Student: The target is a bacterial 8-oxo-dGTP diphosphatase: MEPIKVTAAIIIKNGKVFIAQRSKDDELSGKWEFPGGKIESGETPQQCLKRELFEEFGIETKILDYFGESIFDYGNKPIHLLSYFAEHLSGELILQVHQNYKWIESGELDKIDWAAADIELAEQLKQRLTK

The starting nanobody is: EVQLLESGGGEVQPGGSLRLSCAASGFTISSSLMSWYRQAPGKQREWVSEINIFGSTSYAESVKGRFTISRDNAKNTLYLQMSSLRAEDTAVYYCAKVVKLSRDNRNIHWGQGTLVTVKP

Backbone model:
């Protein structure tokens, strides 16, 4: 079964990383993730991510460089995460899908209750941001 | 039953303007995430613009500054005001209602489309 391609955003502001908590009605309720979304037919990952961040938080973003990827299988639901750095340009953060969000220090990346698909990216990111 | 009916397409000269309309029924557009998409001949359908329930708007880079999405809640109608039109804007334009449930769960209800042709 081919993995579902999903984008993920790494937004850093004032030295802190943006993370969001999955909805209470979700199978992964309460787990934290890098926000993003499923790539639609005909979209580039960058187009998808810009659109998804508007849909999820009401914000405009500039999609920056590719960071990395991970593949995780939730049993019979393989997810291929494609991550990009992104810059928050405008718009007040509103929660339209997630139950919570926060801005964390890079040193806290290994202390978050991540959704399983996001663990590898979080580890990679901590390694990149702390020396 | 969700229904979306686009109108306002037609032929226009480069640099011209058109306003597309999308009449919605079976739901309230002010309570929904509403989008415009387009599909040029031989290309895949692409996102153009979107308006959320709070009235905030977002645009694809290719149309930013030239297109304006808006809605009239009393008429339950979505609009796309297009200006400074270019040949590459030639496409069938689709109105869409977007239902997003999670990072990996998103559904779209499509309209039938209206053709915009920008003459060379």
């Amino acid at each position: 079964m081919e993995p579902i391609k999903v984008t993920a955003a790494i937004i850093i502001k004032n030295g802190k990383v943006f993370i969001a908590q999955r909805s209470k009605d979700d199978e992964l309720s309460g787990k934290w993730e890098f926000p993003g979304g499923k790539i639609e037919s005909g979209e580039t990952p960058q187009q998808c991510l810009k659109r998804e961040l508007f849909e999820e938080f009401g914000i405009e973003t500039k999609i920056l460089d590719y960071f990395g990827e991970s593949i995780f299988d939730y049993g019979n639901k393989p997810i291929h995460l494609l991550s990009y750095f992104a810059e928050h340009l405008s718009g007040e953060l509103i929660l339209q899908v997630h139950q919570n969000y926060k801005w964390i220090e890079s040193g806290e990346l290994d202390k978050i209750d991540w959704a399983a698909a996001d663990i590898e990216l979080a580890e990679q990111l901590k390694q990149r941001l702390t020396k | 039953e969700v229904q979306l009916l686009e109108s306002g397409g037609g032929e226009v000269q480069p640099g011209g303007s058109l306003r597309l309309s999308c009449a919605a029924s079976g739901f309230t557009i002010s309570s929904s995430l509403m989008s415009w998409y387009r599909q040029a001949p031989g290309k895949q359908r692409e996102w153009v613009s979107e308006i959320n329930i709070f009235g905030s708007t977002s645009y694809a880079e290719s149309v930013k500054g030239r297109f304006t999405i808006s809605r009239d809640n009393a008429k339950n109608t979505l609009y796309l005001q297009m200006s400074s039109l270019r040949a590459e804007d030639t496409a069938v334009y689709y109105c869409a209602k977007v239902v997003k449930l999670s990072r990996d769960n998103r559904n779209i209800h499509w309209g039938q489309g209206t053709l915009v042709t920008v003459k060379p």

Tutor: All structures and changes in binding here are computed predictions, unconfirmed by measurement.

Student: Numbering each chain sequentially, what do the binder replacements Arg103 to Ser and Asp104 to Pro do?

Tutor: Predicted binding is greatly reduced. These CDR3 residues originally form salt bridges, Arg103 with target Glu33 and Asp118, and Asp104 with target Arg22 and Lys77. Both charges disappear and the variant cannot be placed reliably, so neither replacement can be blamed alone.

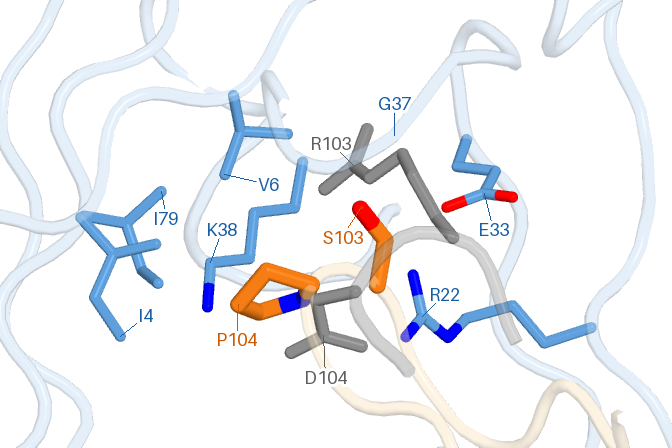
Arg103 to Ser and Asp104 to Pro, with old side chains gray, new ones orange, and target residues including Arg22 and Glu33 blue. Throughout, dashed lines are the polar contacts of just the one model drawn; some don't hold up in repeat predictions, and the text doesn't count them.

Student: What about Arg103 to His with Asn107 to Arg?

Tutor: Predicted affinity is higher, making this the best design so far. His103 keeps the packing against target Val6, Glu33, Gly36 and Leu81 and hydrogen-bonds to Asp118, perhaps with less repulsion from target Arg22. Arg107 only grazes target Asp25. The binder also shifts, pairing its Glu50 with target Arg51, so this trial alone cannot assign credit.

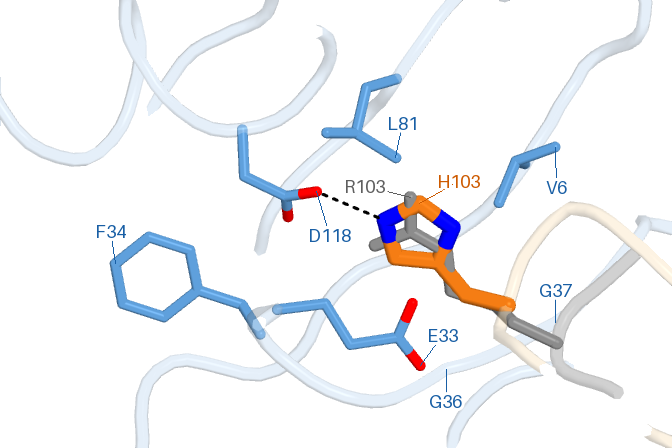
Arg103 to His among target Val6, Glu33, Leu81 and Asp118.

Student: From that design, how does Asp104 to Phe fare?

Tutor: It is predicted to bind far more weakly. The ring rests against target Val6 and Lys77, but the salt bridges to Arg22 and Lys77 are gone and the binder moves. This basic patch appears to need a negative partner.

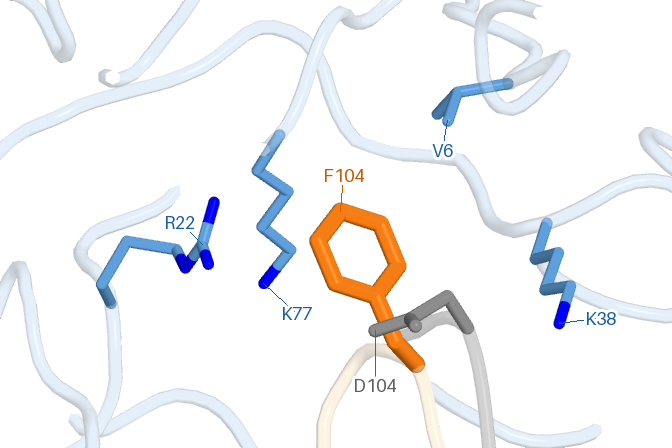
Asp104 to Phe near target Val6, Arg22 and Lys77, with the old binder laid onto the new pose.

Student: And Ser56 to Arg, in CDR2?

Tutor: This is predicted to be advantageous and is carried forward. Like serine, arginine lies against target Phe54, but its long, positive side chain also reaches target Glu60. That added salt bridge probably explains the gain.

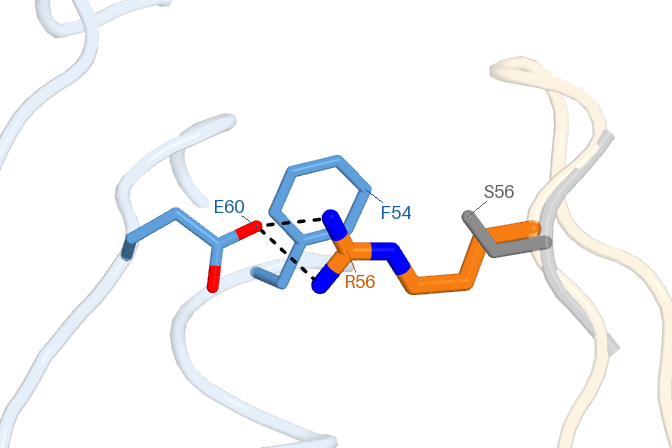
Ser56 to Arg beside target Phe54 and Glu60.

Student: What happens with Glu50 to His and Ile53 to Asn?

Tutor: Predicted affinity is lower, so neither stays. These CDR2 replacements make hydrogen bonds, His50 to target Glu55 and Asn53 to target Gln96. Those may not repay the loss of the salt bridge to target Arg51 and of isoleucine's packing against Gln96.

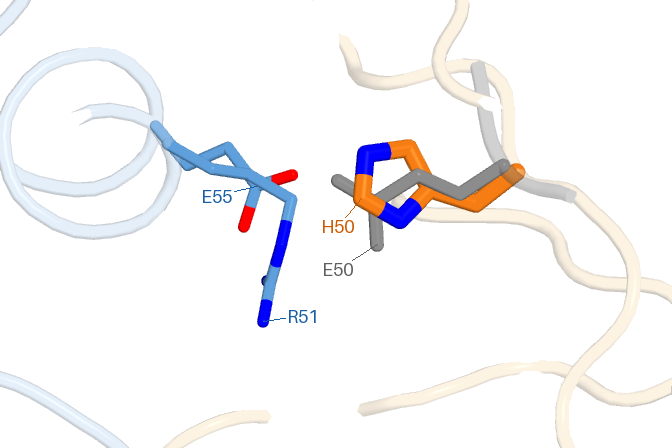
Glu50 to His beside target Arg51 and Glu55.

Student: What if a trial makes only His103 to Arg?

Tutor: That is predicted to be very damaging, which supports histidine's part in the earlier gain. Arginine restores salt bridges to target Glu33 and Asp118, but brings positive charge near target Arg22, while binder Leu101 loses packing against target Ser23. Those costs may matter in this design, though the contacts hardly explain so large a drop.

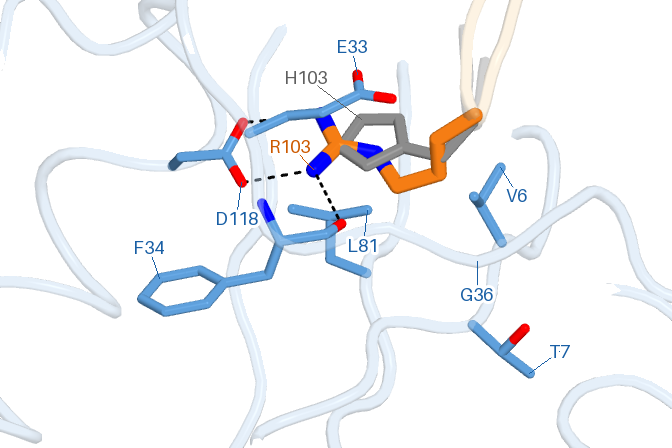
His103 to Arg among target Val6, Glu33, Phe34 and Asp118.

Student: How about Ile53 to Tyr?

Tutor: Predicted binding is improved, and Tyr53 joins His103, Arg107 and Arg56 in the best design so far. Both side chains contact target Gln96, but a flat ring may offer it a broader surface. Binder framework residue Glu61 also gains a backbone hydrogen bond with target Gly42.

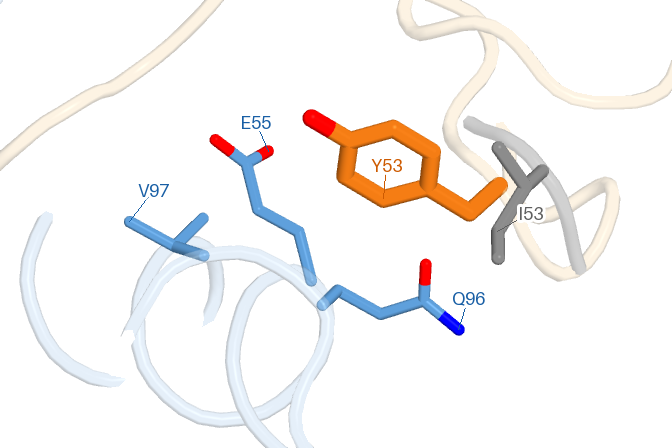
Ile53 to Tyr near target Glu55, Gln96 and Val97.

Student: What comes of binder Phe54 to Asn together with His103 to Tyr?

Tutor: Predicted affinity is much lower. Binder Phe54 normally nestles among target Phe54, Glu55, Gly58, Ile94 and Gln96. Asparagine may cover that partly hydrophobic patch poorly, and tyrosine may crowd histidine's pocket, but there is no dependable structure to separate these possibilities.

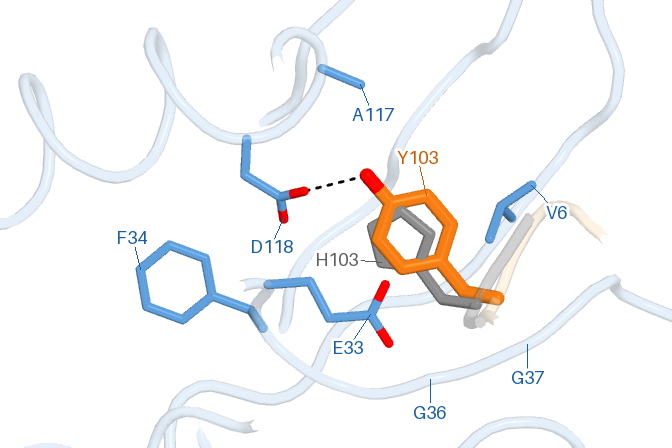
His103 to Tyr among target Val6, Glu33, Gly36 and Asp118.

Student: And Ser102 to Trp, in CDR3?

Tutor: Predicted binding is sharply reduced. Serine sits against target Arg22 and hydrogen-bonds to it. Tryptophan lacks the hydroxyl and may be too bulky, although how this variant would dock is uncertain.

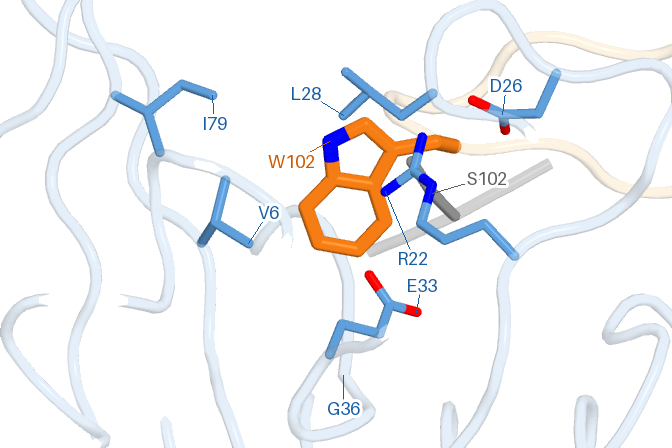
Ser102 to Trp near target Arg22, Asp26 and Glu33.

Student: What does Tyr53 to Leu do?

Tutor: The variant is predicted to bind much more weakly. Leucine scarcely reaches target Gln96, and contacts are lost between binder Phe54 and target Glu55, and binder Glu61 and target Gly42. With tyrosine ahead of both isoleucine and leucine, hydrophobicity alone seems insufficient.

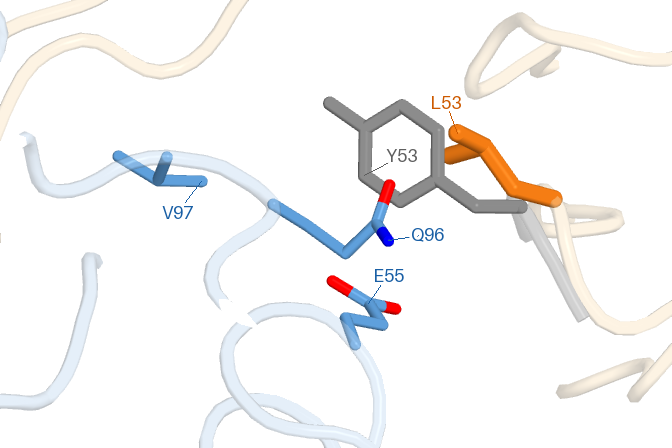
Tyr53 to Leu near target Glu55, Gln96 and Val97.

Student: How does Ser102 to Val compare with the best design so far?

Tutor: It is predicted to be highly damaging, and no trustworthy binding arrangement emerges. Valine is much smaller than tryptophan, so the position may need serine's hydrogen bond to target Arg22, or may lack room even for a branched side chain.

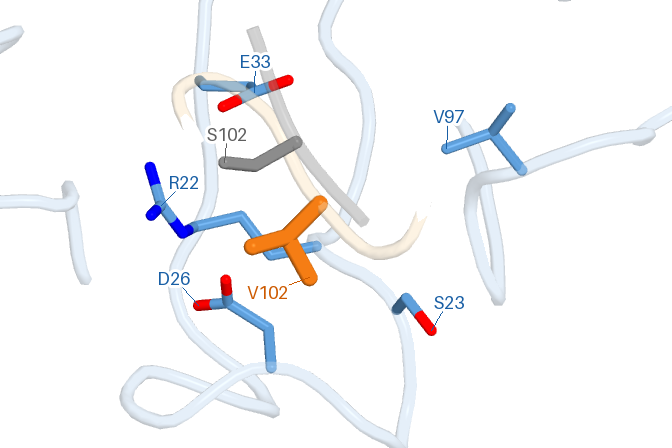
Ser102 to Val near target Arg22, Ser23 and Asp26, with the variant laid onto the earlier design's pose.

Student: What about His103 to Gln?

Tutor: This is predicted to be tolerated, with no clear gain, so histidine stays. Glutamine keeps most of the packing and the hydrogen bond to target Asp118. A neutral polar side chain apparently suffices here.

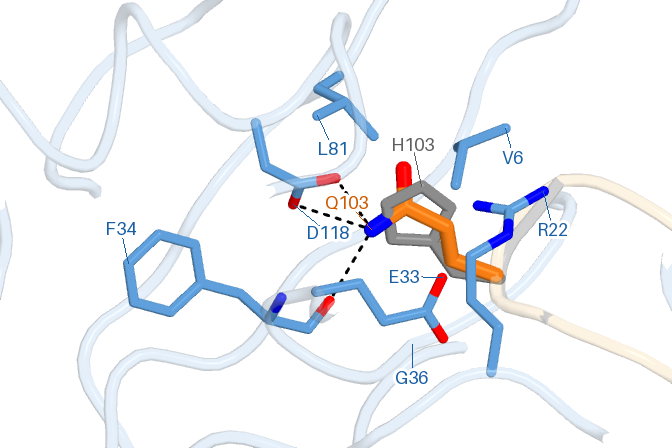
His103 to Gln among target Arg22, Glu33, Phe34 and Asp118.

Student: And Arg107 to Tyr?

Tutor: Predicted binding is essentially unchanged, and arginine is retained. Its hydrogen bond to the backbone of target Asp25 disappears, and tyrosine finds no lasting partner, suggesting that this CDR3 position contributes little.

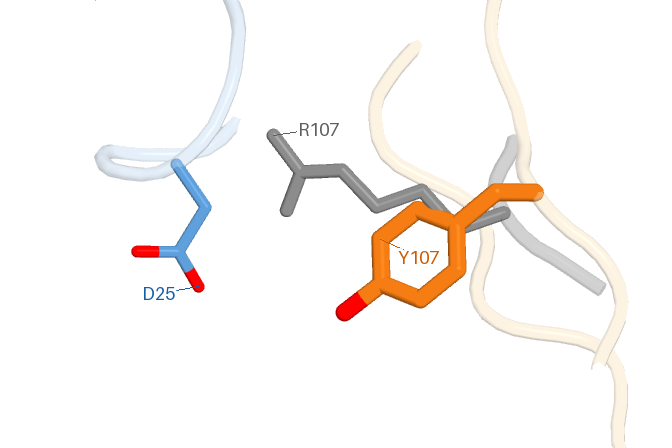
Arg107 to Tyr near target Asp25.

Student: What follows from binder Phe54 to Pro with Arg106 to Gly?

Tutor: Predicted affinity is far lower. The pair removes a well-packed CDR2 ring and a CDR3 salt bridge to target Glu40, and proline and glycine could also alter the loops' shapes. With no reliable model of the complex, the cause remains open.

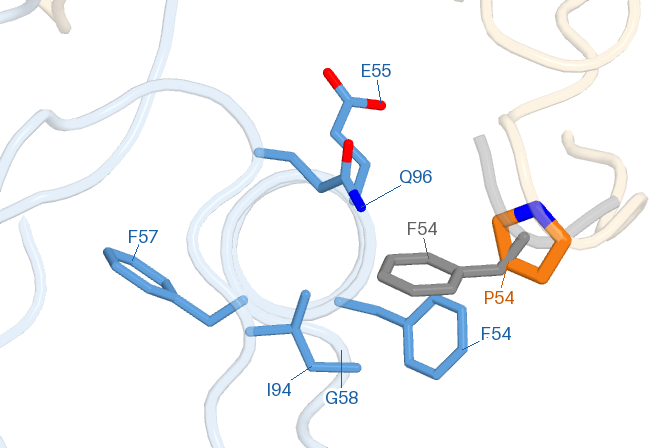
Binder Phe54 to Pro near target Phe54, Ile94 and Gln96, with the variant laid onto the earlier design's pose.

Student: How does Leu101 to Phe turn out?

Tutor: Predicted affinity is about the same, so leucine remains. Either CDR3 residue touches target Ser23, Asp25 and Asp26. The hydrogen bond to Ser23 runs between backbones, which may explain why the side chain can vary.

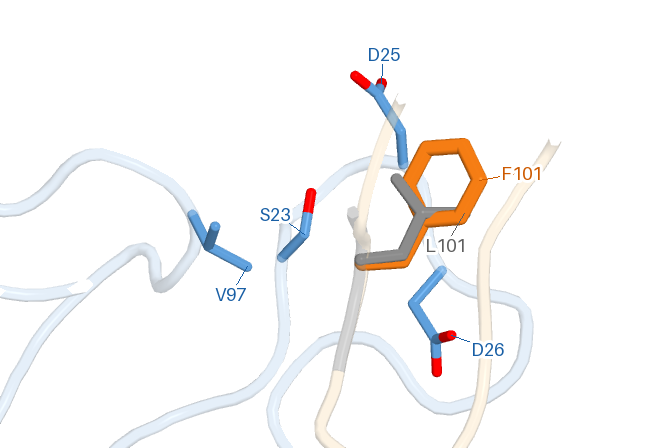
Leu101 to Phe beside target Ser23, Asp25 and Asp26.

Student: And Ser58 to Asn combined with His103 to Arg?

Tutor: The pair is predicted to be tolerated but brings no gain and is not kept. In CDR2, Asn58 leans on target Arg51 as serine does. Arg103 again bridges to target Glu33 and Asp118 near Arg22, now also touching Ala8 and Pro35, while binder Asp104 loses its salt bridge to target Lys77. The contacts do not clearly explain why arginine fares better than before; both Asn58 and Tyr53 differ from that earlier trial.

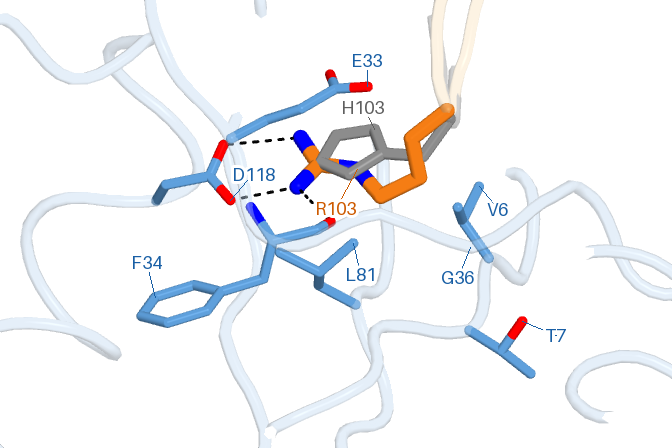
His103 to Arg among target Val6, Glu33, Leu81 and Asp118.

Student: Which design is best overall?

Tutor: It carries Ile53 to Tyr, Ser56 to Arg, Arg103 to His and Asn107 to Arg. It has a confidently modelled interface and is predicted to bind far more tightly than the start: EVQLLESGGGEVQPGGSLRLSCAASGFTISSSLMSWYRQAPGKQREWVSEINYFGRTSYAESVKGRFTISRDNAKNTLYLQMSSLRAEDTAVYYCAKVVKLSHDNRRIHWGQGTLVTVKP

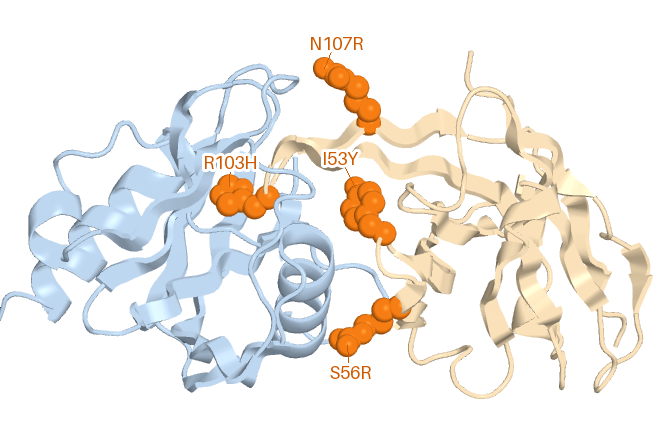
The final complex, with the target pale blue, the binder pale orange and side chains differing from the start as orange spheres.

Student: What does this target want from a binder?

Tutor: In CDR3, the predictions favor small, polar Ser102 against target Arg22, histidine or glutamine at 103 facing target Asp118, and acidic Asp104 pairing with target Arg22 and Lys77. Binder Lys100 bridges to target Glu52, Glu55 and Glu56, and binder Arg106 to target Glu40, though no trial isolates either.

In CDR2, they favor tyrosine at 53 against target Gln96 and arginine at 56 reaching target Glu60. The binder's aromatic Phe54 and acidic Glu50 also look worth keeping, on the evidence of paired replacements only.

Binder positions 101 and 107 appear more forgiving. The predictions argue against larger hydrophobic residues at 102, aliphatic ones at 53 and losing the charge at 104, while arginine at 103 is a risk that seems to depend on the rest of the design.